Tuning a minibinder against a sigma factor 54 core-binding domain

The target was the RNA polymerase sigma factor 54 core-binding domain-containing protein from Niallia circulans.

Target sequence: MNNPLIEVDQYIDEKINNLIDYVKSPSGNLYDFLLEQARFLNLSTLDFKYLSYFIYTVDENGYLSQPLESICSDFHIEKEKGEFILDILHGLEPAGIGARNLQESLLIQLQRKYSDNKLAQLIITDYFNLFASKKWRLIEKKLSVSIKKIQEIKDLIETLQPRPGL

Starting minibinder sequence: SFAQALFKAFKKSPQLTENQQQEPLFYLLFADGDEAEDEEEEEFDPEAAEKAMAAAEKIAANFDTSTPEELKQQIRDILKEHQ

The two are predicted to dock like this:
């Protein structure tokens, strides 16, 4: 009789090895850098293997290349477990790595580098399209902030990395 | 403005997923200066909309092979071309 924990462990190993064979990264240094950080987190063997798989799904621009739902389905794990592993990935360097999209990457970067600037975080989270379309007078009215303040936030966000993997 | 037409064109692009369109919108934000757009309804300009769709199509075709700096510059050039 096979040990169920050994069967899960072997299955994850097979998925990781298949992904490594398929992935064409211009810089293997990114994956090595992320994996080295993961080793210092004192994760369970199983959680480390899940995180390793998530790391290998990060594309060359630094974004998660598969929807979280698809990864969870492939591993037969609950969404909450997948979110836990993804949160660990989002905590690694560089800031914004493993985000599902630009908006999420920018928010992670803002929370890391400018944690006390709640206005910037709110604009990226809830006002991204208005902000990007320069409908700043609507933001001014809704948030009671000046256009000059919104311009300052634009300048701050311009310093962030739109592709954290590069 | 042409910048607004281009914004709408990126939002409607069949070549970019909803997530992928965020990046060109991000670059458009910085390429078009620091001025707020008016809240007032702009007049529809079908010539500008057609040109904006063509420009967005070109950016989308180069999306995966262009760097952030290249995409920013392409958008700046397009905006200057239609001033």
């Amino acid at each position: 009789m096979n040990n169920p924990l050994i069967e899960v462990d072997q299955y994850i190993d097979e998925k990781i090895n298949n992904l490594i064979d398929y992935v064409k990264s211009p810089s293997g240094n990114l994956y090595d850098f992320l994996l080295e950080q993961a080793r210092f987190l004192n994760l369970s063997t199983l959680d480390f293997k899940y995180l390793s798989y998530f790391i290998y799904t990060v594309d060359e621009n630094g974004y998660l290349s598969q929807p979280l739902e698809s990864i969870c389905s492939d591993f037969h794990i609950e969404k909450e477990k997948g979110e836990f592993i993804l949160d660990i990935l989002h905590g690694l360097e560089p800031a914004g790595i493993g985000a599902r999209n630009l908006q999420e990457s920018l928010l992670i970067q803002l929370q890391r580098k400018y944690s006390d600037n709640k206005l910037a975080q709110l604009i990226i989270t809830d006002y991204f399209n208005l902000f990007a379309s320069k409908k700043w007078r609507l933001i001014e009215k809704k948030l009671s902030v000046s256009i000059k303040k919104i311009q300052e936030i634009k300048d701050l966000i311009e310093t962030l990395q739109p592709r954290p993997g590069l | 403005s042409f910048a607004q037409a281009l914004f709408k064109a990126f939002k409607k692009s069949p070549q970019l997923t909803e997530n992928q369109q965020q990046e060109p919108l991000f670059y458009l934000l910085f390429a078009d200066g620091d001025e707020a757009e008016d809240e007032e309804e702009e007049e529809f300009d079908p010539e500008a909309a057609e040109k904006a769709m063509a420009a967005a199509e070109k950016i989308a075709a180069n999306f995966d092979t262009s760097t952030p700096e290249e995409l920013k510059q392409q958008i700046r050039d397009i905006l200057k071309e239609h001033q």

All structures and outcomes here were computed rather than measured, so they remain unverified predictions.

The first design carried three binder mutations, K11->Y, E23->Q and F30->L. K11 had grazed the target's N129, E23 had formed a salt bridge with its R163, and F30 had rested against its K154, I157 and E158. Predicted binding was sharply reduced, and the starting sequence remained the template. Y11 settled against N129, Q23 hydrogen-bonded to the target's Y63 and the backbone of P162, and L30 reached only E158. Neutral hydrogen bonds may have been a poor substitute for the charge pair, although the mutations could not be judged separately.

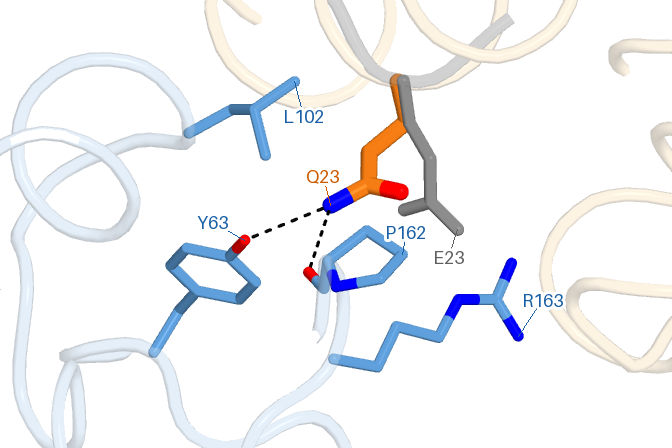
E23->Q near the target's Y63, L102, P162 and R163, with the old side chain gray, the new one orange and target residues blue. In every panel, a dashed line is a polar contact in that particular model; the text follows the consensus of the predictions, so the two can differ.

Next came E23->K, D32->G and A36->R. E23 was the partner of the target's R163, while in the binder's loop, the backbone of D32 bonded to the target's K134 and A36 lay against its W136. This design ranked far lower, and the model could not place it reliably. Each mutation shifted the charge in the positive direction, which probably suited this lysine- and arginine-bearing surface badly.

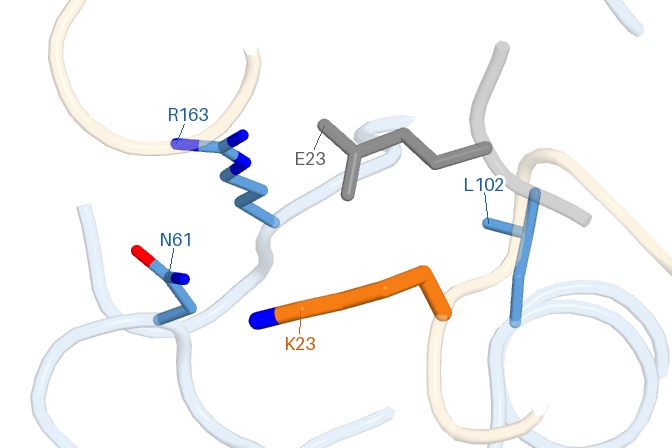
E23->K, laid onto the earlier design's pose, with the target's N61, L102 and R163.

Another design combined Q4->W, K11->Q and E23->K. Q4 had hydrogen-bonded to the backbone of the target's S133, K11 had skimmed N129, and E23 had paired with R163. It underperformed badly in silico, again without a trustworthy pose. Repulsion between lysine and R163 was a plausible cause shared with the previous design.

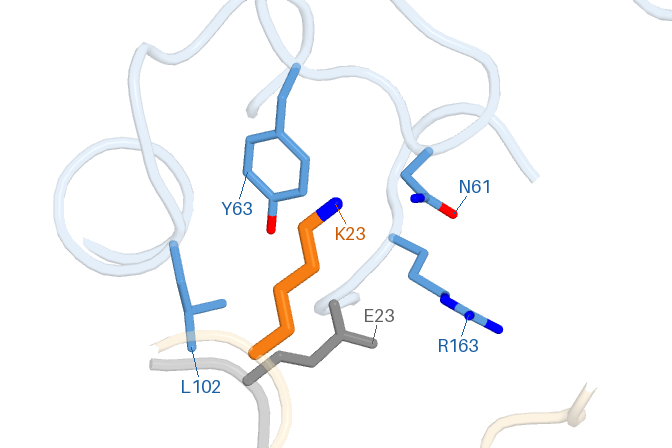
E23->K with the target's N61, Y63, L102 and R163.

F26->L and E39->D followed. F26 had sat among the target's L102, L106, I157 and P162, and E39 had lain along its R137 and L138 while forming a salt bridge with K141. Predicted binding improved, and this became the template. L26 touched only I157 and D39 only L138, while the backbone of the binder's E35 gained a hydrogen bond to the target's K134. The shorter side chains may have let the binder seat differently, but their reduced contacts did not explain the gain.

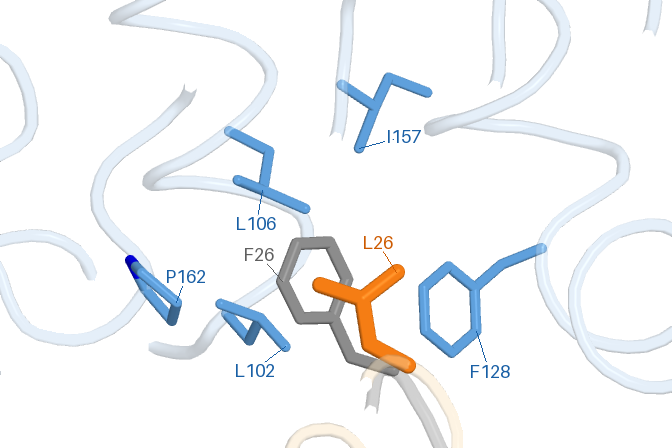
F26->L with the target's L102, L106, F128, I157 and P162.

On that template came N19->Q and A36->D. N19 had bonded to the backbone of the target's R100 and leaned on N101, and A36 had contacted W136. The pair was predicted to weaken binding greatly. Q19 only brushed its neighbors. D36 stayed against W136, but the binder's D32 lost its bond to K134 and its D34 let go of Q151. A carboxylate beside the tryptophan ring may have unsettled an already acidic loop.

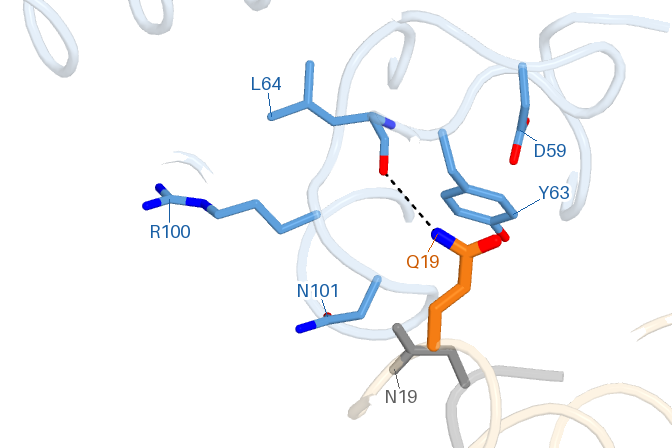
N19->Q with the target's D59, Y63, L64, R100 and N101.

The next mutations were Q22->V, D32->E and L71->E. Q22 had hydrogen-bonded to the target's Q103 and the backbones of L102 and Q103, and also touched F128. D32 had held the target's K134 by a backbone bond and a salt bridge, and L71 had hardly reached R163. Predicted binding fell steeply, and no dependable pose emerged. Valine lacks glutamine's reach and its amide, making position 22 a reasonable suspect.

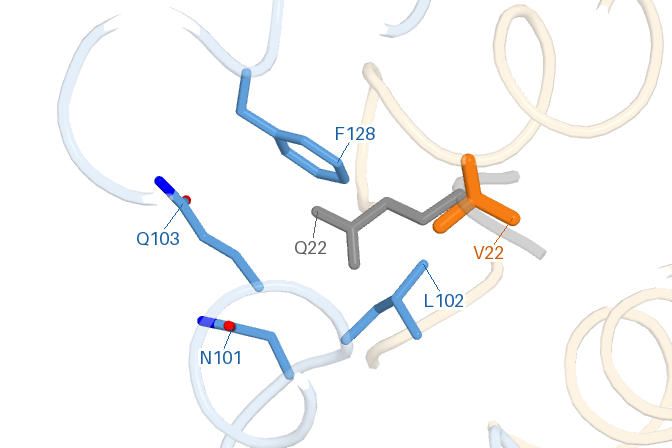
Q22->V with the target's N101, L102, Q103 and F128.

Q22->F and E23->Y put aromatic rings in place of the glutamine bonded to the target's L102 and Q103 and the glutamate paired with its R163. The design ranked much lower. F22 nestled against L102, Q103, L106 and F128, and Y23 against Y63 and L102, but the polar bonds were gone, as was the backbone bond from the binder's S66 to R163. Extra nonpolar contact apparently could not make up for them.

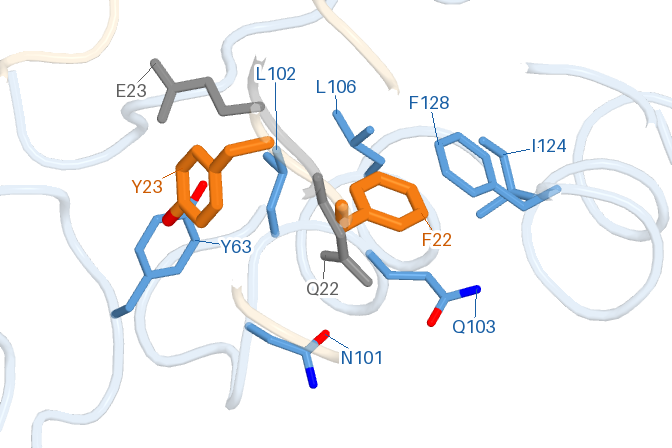
Q22->F and E23->Y with the target's Y63, N101, L102, Q103, L106, I124 and F128.

Then came F30->L, D32->S and A36->P. F30 had covered the target's K154, I157 and E158, D32 had engaged its K134, and A36 had touched only W136. This design outperformed the template in silico and replaced it. P36 spread across the target's W136, R137 and I147, the backbones of the binder's S32 and G33 bonded to K154, and L30 retained K154 and E158. Proline may have stiffened the loop while offering more nonpolar surface, though the credit belonged to the trio. F30->L was therefore unlikely to be the sole cause of the first design's drop.

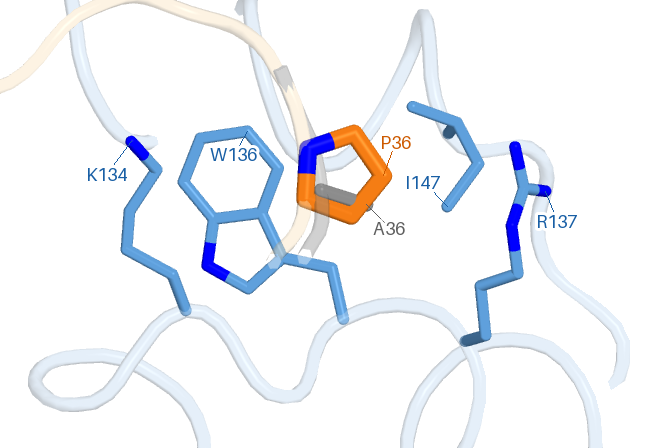
A36->P with the target's K134, W136, R137 and I147.

F7->Y, L30->Q and L71->R were tested together. F7 had rested on the target's N129, A132 and S133, L30 on its K154 and E158, and L71 had grazed R163. Predicted binding was greatly reduced. Y7 lost N129, Q30 lost K154, and R71 found no lasting partner. The binder's E23 also lost its salt bridge to R163, perhaps because the added arginine disturbed that pairing.

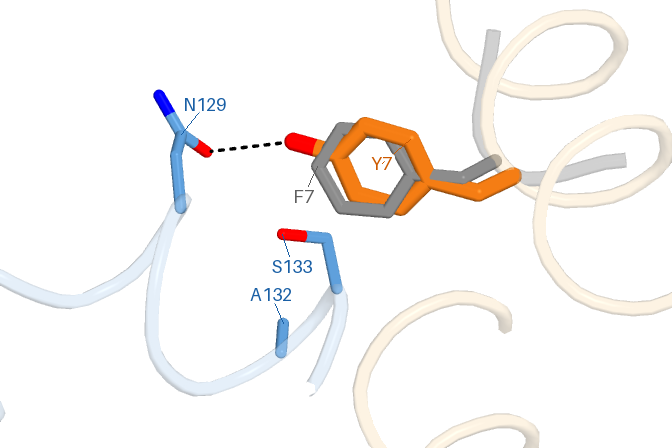
F7->Y with the target's N129, A132 and S133.

Another design made K11->S, L26->V and L29->I. K11 had skimmed the target's N129, L26 now lay on its L102, and L29 had fitted among F131, A132, K134, W136 and K154. It ranked lower. S11 made no steady contact, V26 shifted to F128, and I29 gained F128 but gave up K134 and W136. Side chains that branch close to the backbone may have altered how this helix sat, with position 29 losing its reach.

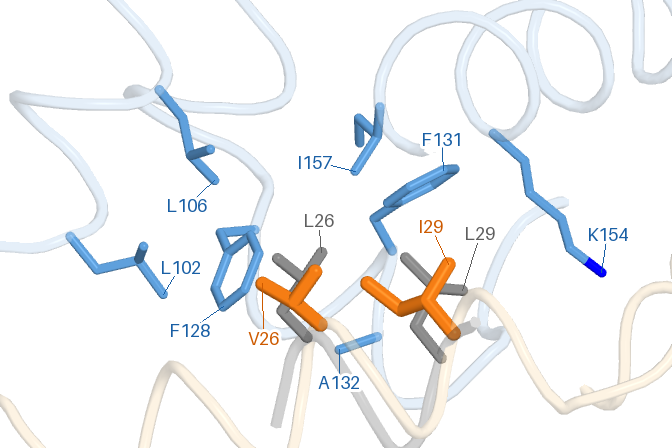
L29->I and L26->V with the target's L102, L106, F128, F131, A132, K154 and I157.

L25->Q and E37->Y came next. L25 had leaned on the target's F128, and E37 had lain against K134, the two joined by a hydrogen bond between backbones. Predicted binding was essentially unchanged, so the template stayed. Q25 only brushed F128, N129 and A132, while Y37 kept the backbone bond and added contact with S133. Position 37 probably worked mainly through its backbone, leaving room for a very different side chain.

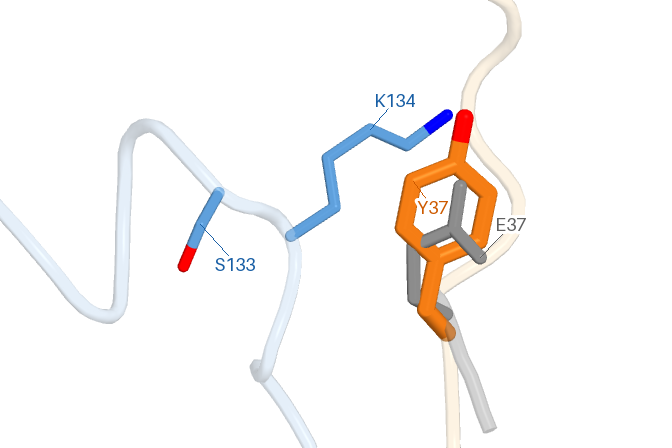
E37->Y with the target's S133 and K134.

L25->Q was then combined with K11->G and P24->A. L25 had contacted the target's F128, K11 had scarcely met N129, and P24 had no regular partner. The combination was predicted to strengthen binding and became the template. None of the new side chains made firm contact. The binder's N19, however, now bonded to the backbone of the target's L102, and its L26 reached P162, while its Q22 lost the bonds to the L102 and Q103 backbones. Removing a proline may have relaxed the helix, but no design isolated that effect.

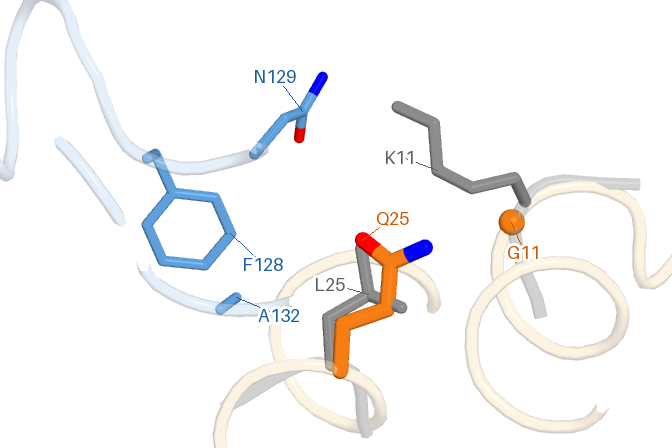
L25->Q and K11->G with the target's F128, N129 and A132.

The following design carried N19->R, L26->V and Y27->Q. N19 had engaged the target's N101 and L102, L26 its L102 and P162, and Y27 its P162. It ranked about level with the template and was not kept. R19 lay against Y63 and N101, near the like charge of R163, V26 touched L102 and F128, and Q27 drew back from P162. The binder's Q22 lost Q103, but its E18 gained a hydrogen bond to N101, so gains and losses may have cancelled.

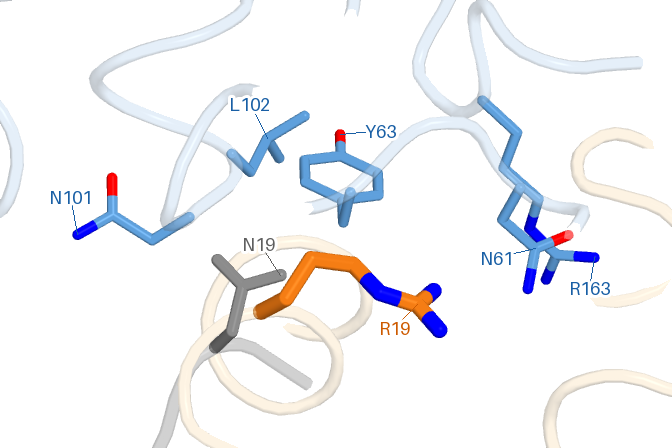
N19->R with the target's N61, Y63, N101, L102 and R163.

F44->Y and Q74->M changed two binder residues that had no sustained contact with the target. Predicted binding stayed much the same, and the template was retained. Neither replacement engaged the target either, which probably explained the indifference.

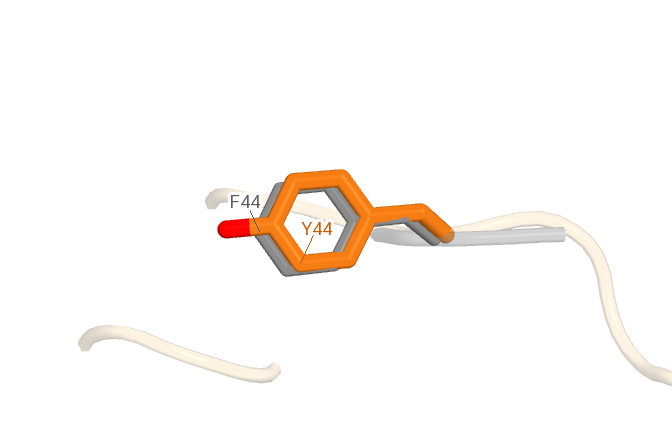
F44->Y, with no target residue close enough to be drawn.

G33->Y and D34->F returned to the loop. The backbone of G33 had bonded to the target's K134 and K154, and D34 had formed a backbone bond to Q151 and a salt bridge to K154, despite sitting near the acidic D155. The design underperformed heavily in silico and could not be positioned with confidence. Glycine permits turns that other residues resist, so two bulky rings probably distorted the loop as well as removing a charge pair.

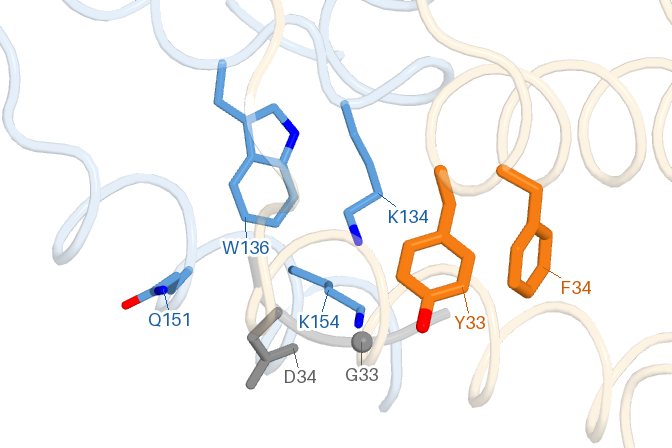
D34->F and G33->Y, laid onto the earlier design's pose, with the target's K134, W136, Q151 and K154.

Next were N19->I and S66->Q. N19 had touched the target's N101 and bonded to the L102 backbone, and the backbone of S66 had bonded to R163. The ranking hardly moved, and the template stood. I19 rested on Y63 and N101, and Q66 preserved the backbone bond. Position 19 seemed able to trade a hydrogen bond for surface contact.

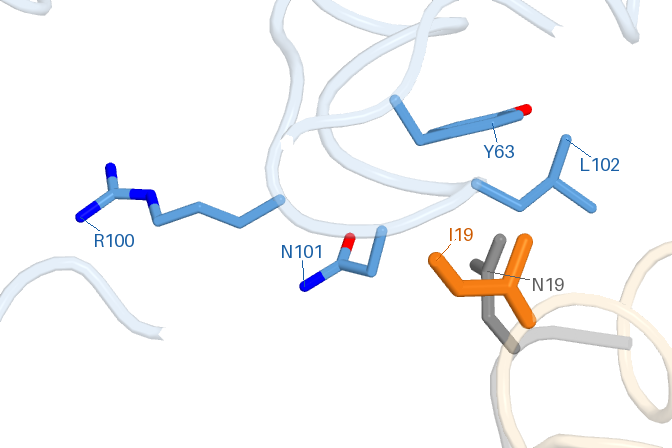
N19->I with the target's Y63, R100, N101 and L102.

D39->Y, F63->T and L71->F followed. D39 had lain along the target's R137 and L138, the backbone of F63 had bonded to R163, and L71 had grazed that arginine. Predicted binding was reduced. Y39 lost steady contact, T63 and F71 only brushed R163, and the binder's D38 lost its backbone bond to K135. The grip probably loosened at both the loop and R163.

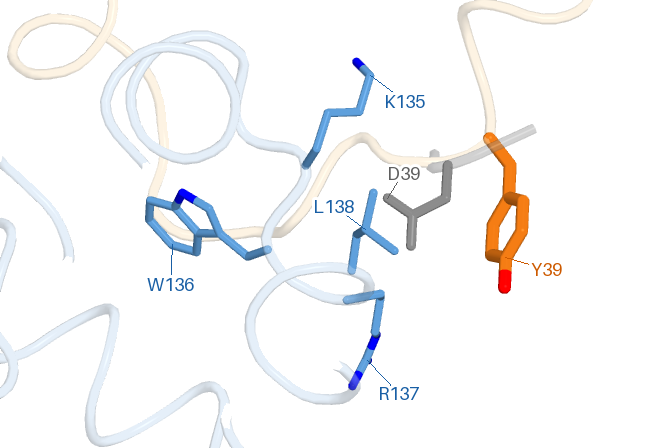
D39->Y with the target's K135, W136, R137 and L138.

A further design made E23->P, Q25->N and E35->V. E23 had paired with the target's R163, Q25 had skimmed F128, N129 and A132, and the backbone of E35 had bonded to K134. It ranked far below the template. V35 kept its bond and N25 grazed A132, but P23 touched only L102, and the binder's N19 left N101 and L102. The missing salt bridge was again a likely cause, possibly compounded by proline straining the helix.

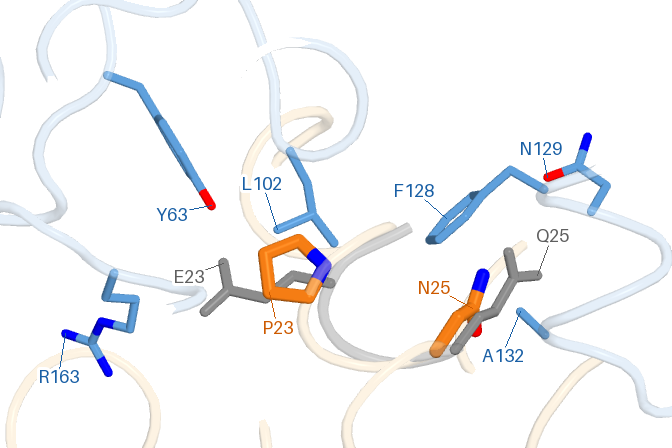
E23->P and Q25->N with the target's Y63, L102, F128, N129, A132 and R163.

The best design overall was the template carrying K11->G, P24->A, L25->Q, F26->L, F30->L, D32->S, A36->P and E39->D. It ranked far above the start, with a confidently predicted interface.

Final minibinder sequence: SFAQALFKAFGKSPQLTENQQQEAQLYLLLASGDEPEDDEEEEFDPEAAEKAMAAAEKIAANFDTSTPEELKQQIRDILKEHQ

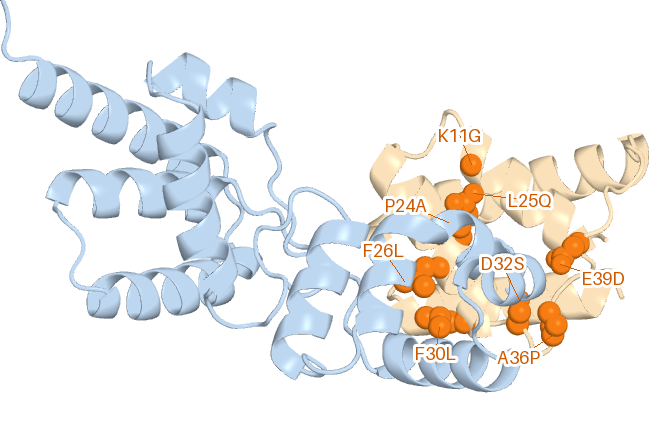
The whole final complex, with the target pale blue, the binder pale orange and side chains that differ from the start as orange spheres.

The predictions favored a binder that held the target's R163 with glutamate at position 23, supported by backbone bonds from positions 63 and 66. Every design that replaced E23 ranked far lower, although each carried other mutations. Along the same helix, they favored glutamine at 22 facing the target's Q103, and leucines at 26, 29 and 30 against the surface running from L102 through F131 to E158. The binder's Q4 and F7 stayed beside the target's S133.

In the loop, the predictions favored small residues at 32 and 33 for backbone bonds to the target's K154 and K134, aspartate at 34 to pair with K154, proline at 36 against W136, and a short acid at 39 beside R137. Positions 19, 37, 44, 66 and 74 accepted some substitutions. The changes to avoid, judging from these combined mutations, were lysine facing R163, nonpolar replacements at 22, bulky rings at 33 and 34, and a charged side chain at 36.